The target is isoform 6 of RNA-binding protein 26, from a bony vertebrate, and the sequence used may cover just one domain of it.

Target sequence: MVSKMIIENFEALKSWLSKTLEPICDADPSALAKYVLALVKKDKSEKELKALCIDQLDVFLQKETQIFVEKLFDAVNTKSYLPPPEQPSSGSLKVEFFPHQEKDIKKEEVTICVNTLQVI

The binder is a nanobody, and it starts as: QVQLQESGGGLVQAGGSLRLTCALSERLFSRLPTGWFRQPPGKEREFVASLSESGDITHYTDSVKGRFTISRDNAENTLYLQMNSLKTEDTAVYYCAAGGPDMTTDPSDYVYWGQGTQVTVSS

In silico complex, binder last:
């Protein structure tokens, strides 16, 4: 009897992999993320995929391999690799949830000066 | 920390030969597919040749077939690119690369890269 992992969004998983791999490898995290994604796409049971990942990732992650593989399979099974739903959107507004580093020079947008509240 | 290091580049006349060498760390050698890429002046990095982790399967871009040979020396943890019948179009920085599934030709699939060695072919 074979149980297979379900991956709902490969791009989200790739992004999660890149971020998770960056602090623990001496390889290009984006390229290694693509490599890991290719392993987990294989038509095998979850148990077989975990064993494959441990075996194949040892060369890249060495001591970190087992911890990473457990984290990966947990993230897939709990779907924690997925981004938050795109704006609840009540209005489908997405901008408010993403930390954008925008220059605050938009005096036109802020015609209302926020100077009414003084906290002392 | 240098995982891959190229050498053997230089200036050579068209029709000549040059042998590039890539030293790989012992950890990576024979455990990963390897390959050579090049970046011609003003162009994107492009695939040249690859070698499977077993050393049995090679793949070449069409423009170098019959002129370039990828090989390795297991005793020295070293990958080679023998370049014969060089053309001015072969002028580029050559990069050694390792990692990636299935002998891909896509540079974004390779996880380790050397710093590059310049090859200049004069007419």
């Amino acid at each position: 009897m074979v149980s297979k992992m379900i991956i709902e969004n490969f791009e989200a998983l790739k992004s999660w992999l890149s971020k998770t791999l960056e602090p623990i490898c001496d390889a290009d995290p984006s390229a290694l993320a693509k490599y890991v994604l290719a392993l987990v796409k294989k038509d095998k049971s979850e148990k077989e995929l975990k064993a494959l990942c441990i075996d194949q990732l040892d060369v890249f992650l060495q001591k970190e391999t087992q911890i990473f593989v457990e984290k990966l399979f947990d993230a897939v099974n709990t779907k924690s690799y997925l981004p938050p739903p795109e704006q609840p959107s009540s209005g489908s507004l997405k901008v408010e949830f993403f930390p954008h580093q925008e220059k605050d020079i938009k005096k036109e947008e802020v015609t209302i000066c926020v100077n009414t509240l003084q906290v002392i | 920390q240098v995982q891959l290091q190229e050498s053997g580049g230089g200036l050579v006349q068209a029709g000549g030969s040059l042998r590039l060498t890539c030293a790989l760390s012992e950890r990576l050698f024979s455990r990963l597919p390897t390959g050579w890429f090049r970046q011609p002046p003003g162009k994107e990095r492009e695939f040249v040749a690859s070698l499977s982790e077993s050393g049995d399967i090679t793949h070449y871009t069409d423009s170098v077939k019959g002129r370039f040979t990828i090989s390795r020396d297991n005793a020295e943890n070293t990958l080679y690119l023998q370049m014969n019948s060089l053309k001015t179009e072969d002028t580029a920085v050559y990069y050694c690369a390792a990692g990636g599934p299935d002998m891909t030709t896509d540079p974004s699939d390779y996880v380790y890269w050397g710093q590059g060695t310049q090859v200049t072919v004069s007419s």

The site on the target combines helical residues (A31, K34, Y35, A38, L39, D58, V59 and F60) with loop residues (D26, A27, D28 and Q62). The nanobody meets it with CDR1 and CDR3. Numbering is sequential along each chain and follows no antibody scheme. Every structure and change in binding described here is a computed prediction, and none is an experimental observation. Each trial makes one mutation in the incumbent, the best design up to that point.

Q: In CDR3, the binder's S108 hydrogen-bonds to the target's K34. Does the S108D variant enhance binding?

A: No, it is predicted to reduce binding. The aspartate loses the hydrogen bond and only grazes the target's A31 and K34. An acid near a lysine looks attractive, but the binder's D106 and D109 already form salt bridges with K34, so another negative charge may simply crowd them. S108 stays.

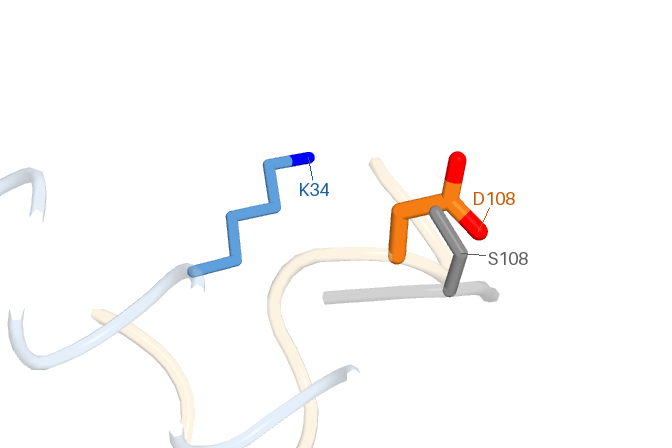
S108D beside the target's K34, with the old side chain in gray, the new one in orange and target residues in blue. Dashes in these pictures mark polar contacts in a single prediction; the discussion ignores those that don't recur across predictions.

Q: The binder's Y112, also in CDR3, hydrogen-bonds to the target's D26 and rests against D26, A27 and F60. Would Y112S bind better or worse than the incumbent?

A: Worse, by prediction. Serine keeps a hydroxyl but makes only faint contact with A27 and F60. The losses spread to CDR1: the binder's R27 gives up its salt bridge to D26 and its hydrogen bond to the V59 backbone, and the binder's L32 leaves V59. The ring probably both fills space and steadies the neighbouring contacts.

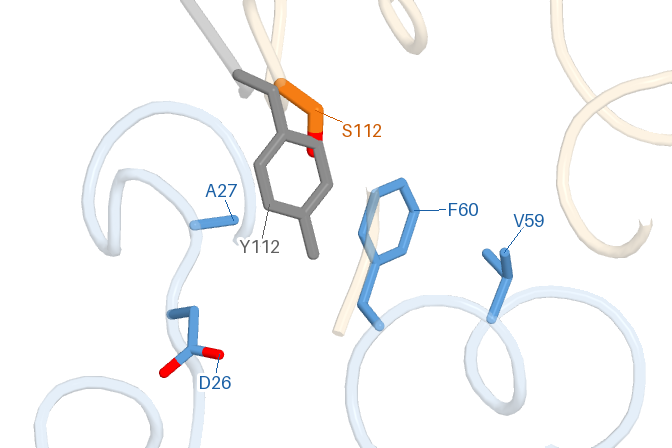
Y112S with the target's D26, A27, V59 and F60.

Q: In CDR1, the binder's R31 forms a salt bridge with the target's D58 and lies against V59. Is R31Y a tighter or a looser binder than the incumbent?

A: Much looser, as computed. The variant cannot be placed reliably on the target, so there are no new contacts to interpret. Tyrosine has no positive charge to offer D58, which is a plausible cause.

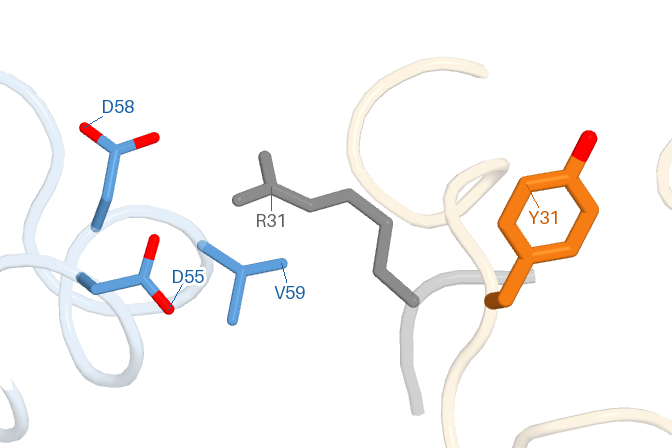
R31Y laid onto the earlier design's pose, with the target's D55, D58 and V59.

Q: The binder's R27, in CDR1, makes a salt bridge with the target's D26, hydrogen-bonds to the backbone of V59 and leans on Q62. How would you rate R27Q as a modification?

A: Very harmful to predicted binding, and no trustworthy pose emerges. Glutamine can donate hydrogen bonds, but it is shorter and neutral. It probably cannot bridge the target's D26 and V59 as arginine does.

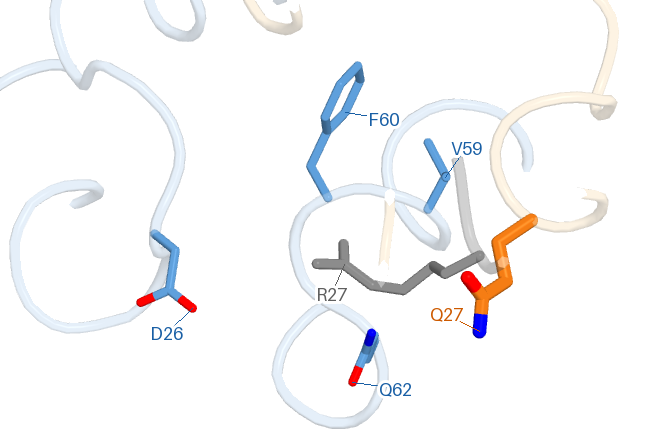
R27Q with the target's D26, V59, F60 and Q62.

Q: The binder's Y110, in CDR3, only brushes the target's A31. What is the binding consequence of Y110F?

A: Essentially unaltered binding is expected. Phenylalanine brushes A31 in the same way, suggesting that the tyrosine hydroxyl adds little here. With no gain, the incumbent keeps Y110.

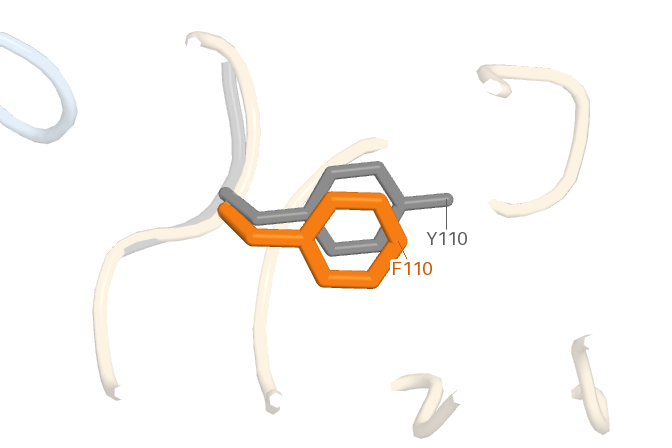
Y110F, with no target residue close enough to be drawn.

Q: The binder's G100, in CDR3, makes glancing contact with the target's Y35. Does G100A enhance binding?

A: Yes, it is predicted to enhance binding. Alanine itself still only skims Y35, but its neighbours shift. The binder's P101 gains contact with the target's A38, while V111 gains Y35 and loses both its contact with A27 and its backbone hydrogen bond to D28. Replacing a flexible glycine may favor a loop shape that suits the target's helix. G100A joins the incumbent.

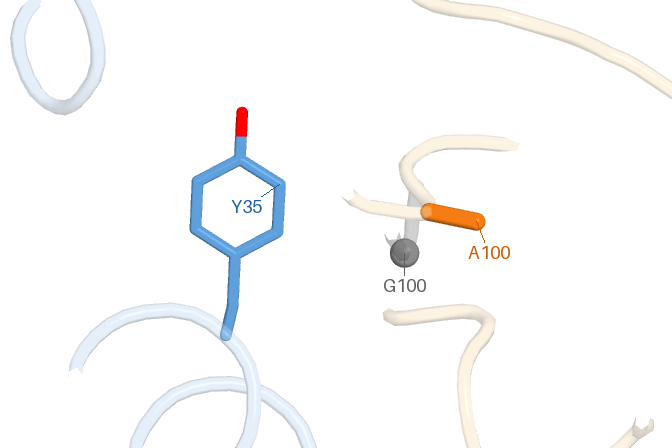
G100A beside the target's Y35.

Q: The binder's V111, in CDR3, now sits against the target's A31, L32, Y35 and F60. Would V111A bind better or worse than the incumbent?

A: Better, according to the prediction. Of those side-chain partners, alanine keeps only F60, and the binder's P101 also loses A38. However, the backbone hydrogen bond to the target's D28 returns. A smaller side chain may let the loop settle and make that bond without strain, which would outweigh the lost packing. V111A is carried forward.

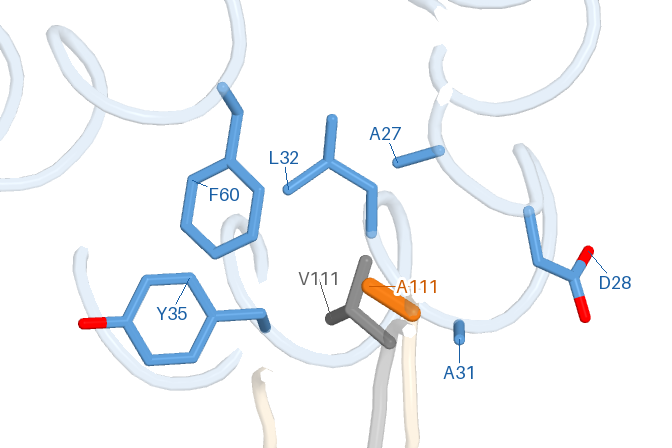
V111A with the target's A27, D28, A31, L32, Y35 and F60.

Q: The binder's P101, in CDR3, rests on the target's Y35. Is P101I a tighter or a looser binder than the incumbent?

A: Tighter, as modelled. Isoleucine keeps Y35 and extends to A38 and L39, which form a nonpolar patch on the same helix. Covering more of this patch probably explains the gain, which comes even though the binder's D106 loses its salt bridge to K34. The incumbent now carries G100A/P101I/V111A.

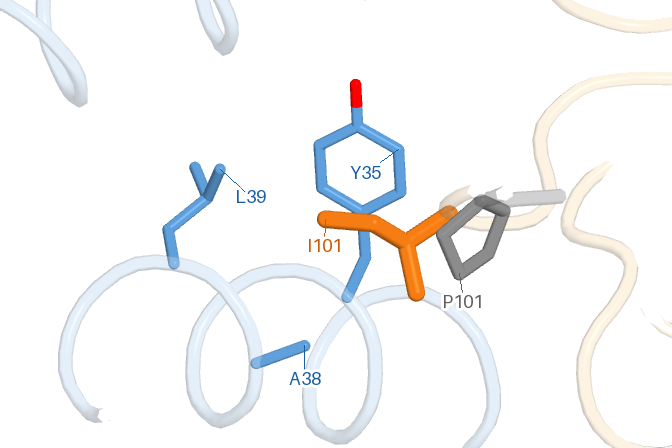
P101I with the target's Y35, A38 and L39.

Q: The binder's R31 still pairs with the target's D58 and lies against V59. How would you rate R31W?

A: Very harmful, the prediction says. Tryptophan forms no salt bridge and scarcely reaches V59. As with tyrosine, a large ring appears to be a poor replacement for a flexible, positively charged side chain.

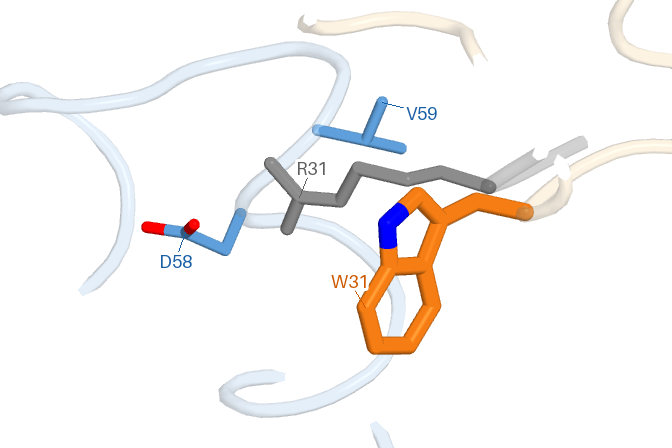
R31W with the target's D58 and V59.

Q: In the incumbent, the binder's Y110 lightly touches the target's D28 and A31. What is the binding consequence of Y110E?

A: Greatly reduced binding is predicted, with no dependable pose. The tyrosine's light contacts do not explain so large a loss. Since phenylalanine was tolerated, the ring may support the shape of CDR3, or the new charge may be repelled by the target's D28.

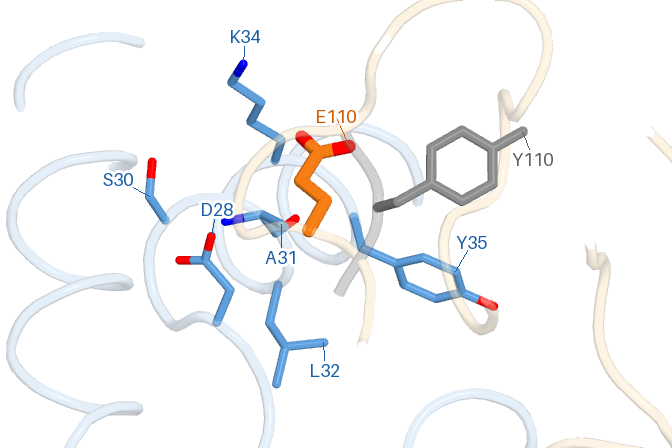
Y110E laid onto the earlier design's pose, with the target's D28, S30, A31, L32, K34 and Y35.

Q: The binder's R27 retains its salt bridge to the target's D26, its hydrogen bond to the V59 backbone and its contact with Q62. Does R27F enhance binding?

A: No, it sharply reduces predicted binding. Phenylalanine makes neither polar bond and only grazes V59 and Q62, and the binder's Y112 loses its own hydrogen bond to D26. Together with R27Q, this suggests that the position needs arginine's charge and reach, which neither a neutral amide nor a ring supplies.

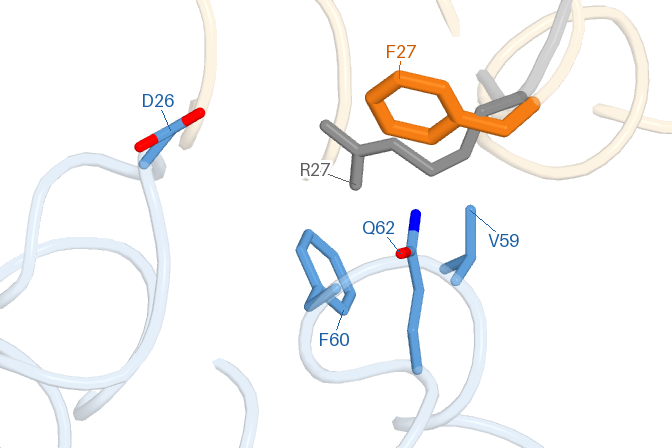
R27F with the target's D26, V59, F60 and Q62.

Q: The binder's A111 makes a backbone hydrogen bond with the target's D28 and contacts F60. Would A111Y bind better or worse than the incumbent?

A: Far worse, as computed. Tyrosine keeps both interactions and adds the target's A31, L32 and Y35, but the binder's I101 comes away from A38 and L39. Bulk at 111 probably props the loop off the helix, so a residue can gain contacts at the expense of the whole interface. This agrees with alanine outperforming valine.

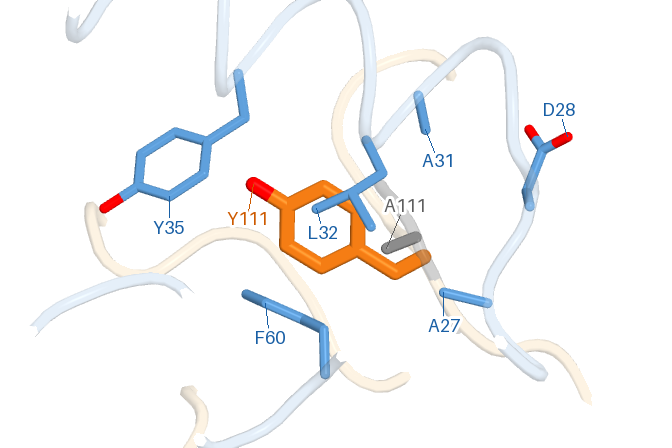
A111Y with the target's A27, D28, A31, L32, Y35 and F60.

Q: Consider again the binder's R31, with its salt bridge to the target's D58 and its contact with V59. Is R31F a tighter or a looser binder than the incumbent?

A: Much looser, by prediction. Phenylalanine does settle against V59, but the salt bridge is gone and the binder's I101 loses L39. Every aromatic tried here fares badly, and the missing charge opposite D58 is the likeliest shared cause.

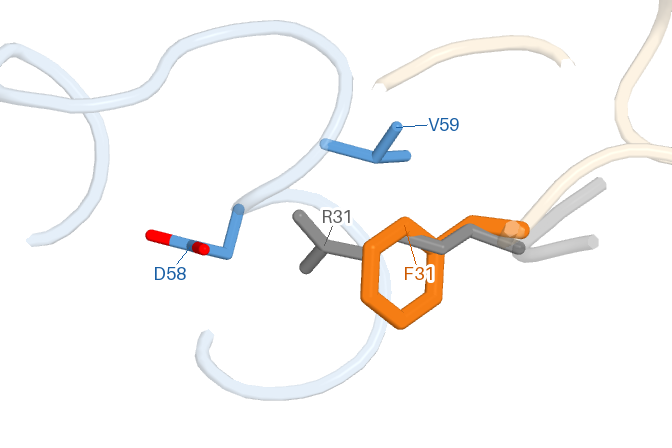
R31F with the target's D58 and V59.

Q: The binder's I101 covers the target's Y35, A38 and L39. How would you rate I101M?

A: Most likely neutral for predicted binding. Methionine keeps Y35 and trades A38 and L39 for K34. Elsewhere in the binder, A100 gains contact with the target's Y35 and F60, D106 recovers its salt bridge to K34, and A111 loses F60. These changes seem to cancel, suggesting that a sizeable nonpolar side chain can work here in more than one arrangement. I101 stays.

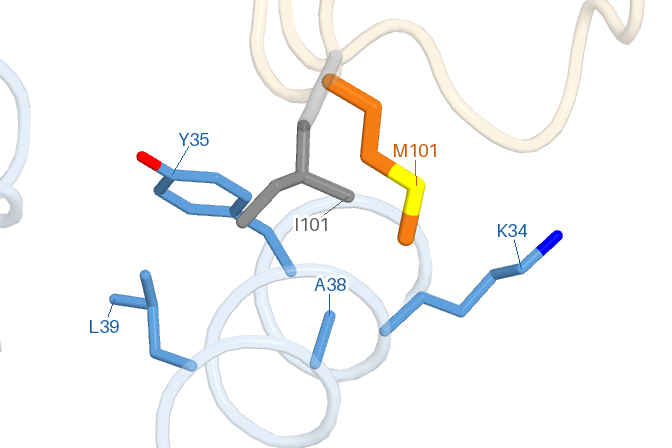
I101M with the target's K34, Y35, A38 and L39.

Q: The binder's G99, in CDR3, has only slight contact with the target's Y35 and F60. What is the binding consequence of G99R?

A: Binding is expected to fall steeply. Arginine just skims F60 and makes no salt bridge. The binder's A100 gains contact with Y35, but I101 loses A38 and L39, and A111 loses F60. A long, charged side chain probably fits poorly beside these aromatics and displaces the loop. G99 stays.

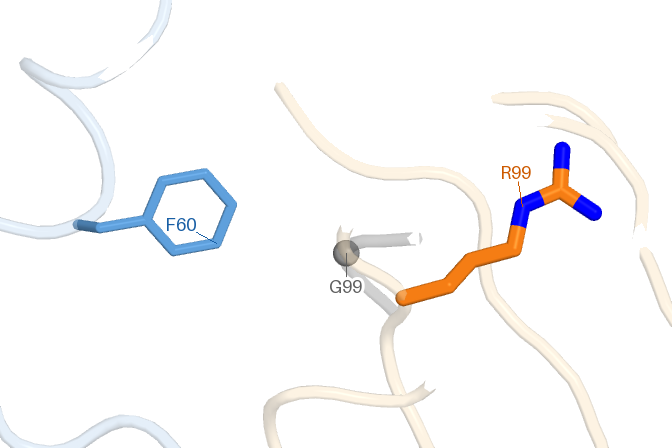
G99R beside the target's F60.

The best design overall is G100A/P101I/V111A. It is predicted to bind far better than the starting nanobody, and its modelled interface is a confident one.

Final sequence: QVQLQESGGGLVQAGGSLRLTCALSERLFSRLPTGWFRQPPGKEREFVASLSESGDITHYTDSVKGRFTISRDNAENTLYLQMNSLKTEDTAVYYCAAGAIDMTTDPSDYAYWGQGTQVTVSS

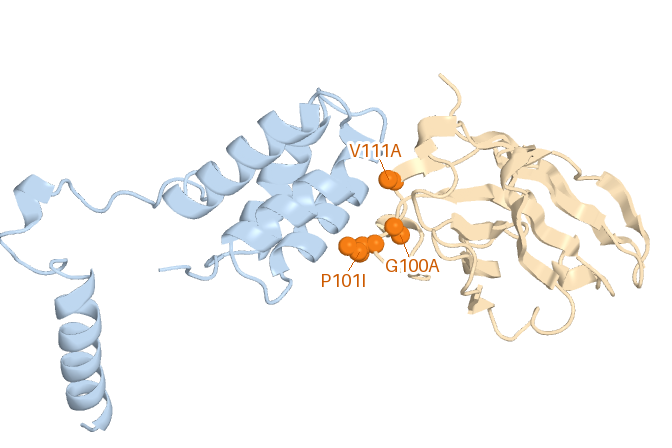
The whole final complex, with the target in pale blue, the binder in pale orange and the side chains that differ from the start as orange spheres.

What, then, does this target want from a binder? The predictions favor arginines at binder positions 27 and 31, facing the target's D26 and D58, and tyrosine at 112, linking D26 with A27 and F60. They favor alanine over glycine at 100, a small residue at 111 with its backbone bonded to the target's D28, and isoleucine or methionine at 101 against the helix bearing Y35. The binder's S108 and D109 hold the target's K34, and the binder's L32 covers V59 and F60, although D109 and L32 were never varied. Position 110 accepts tyrosine or phenylalanine.

The predictions argue against replacing either arginine with a neutral or aromatic residue, shrinking 112 to serine, adding an acid at 108 or 110, and placing a bulky side chain at 99 or 111. They favor keeping the charged CDR1 anchors while letting CDR3 lie close against the target's nonpolar surface.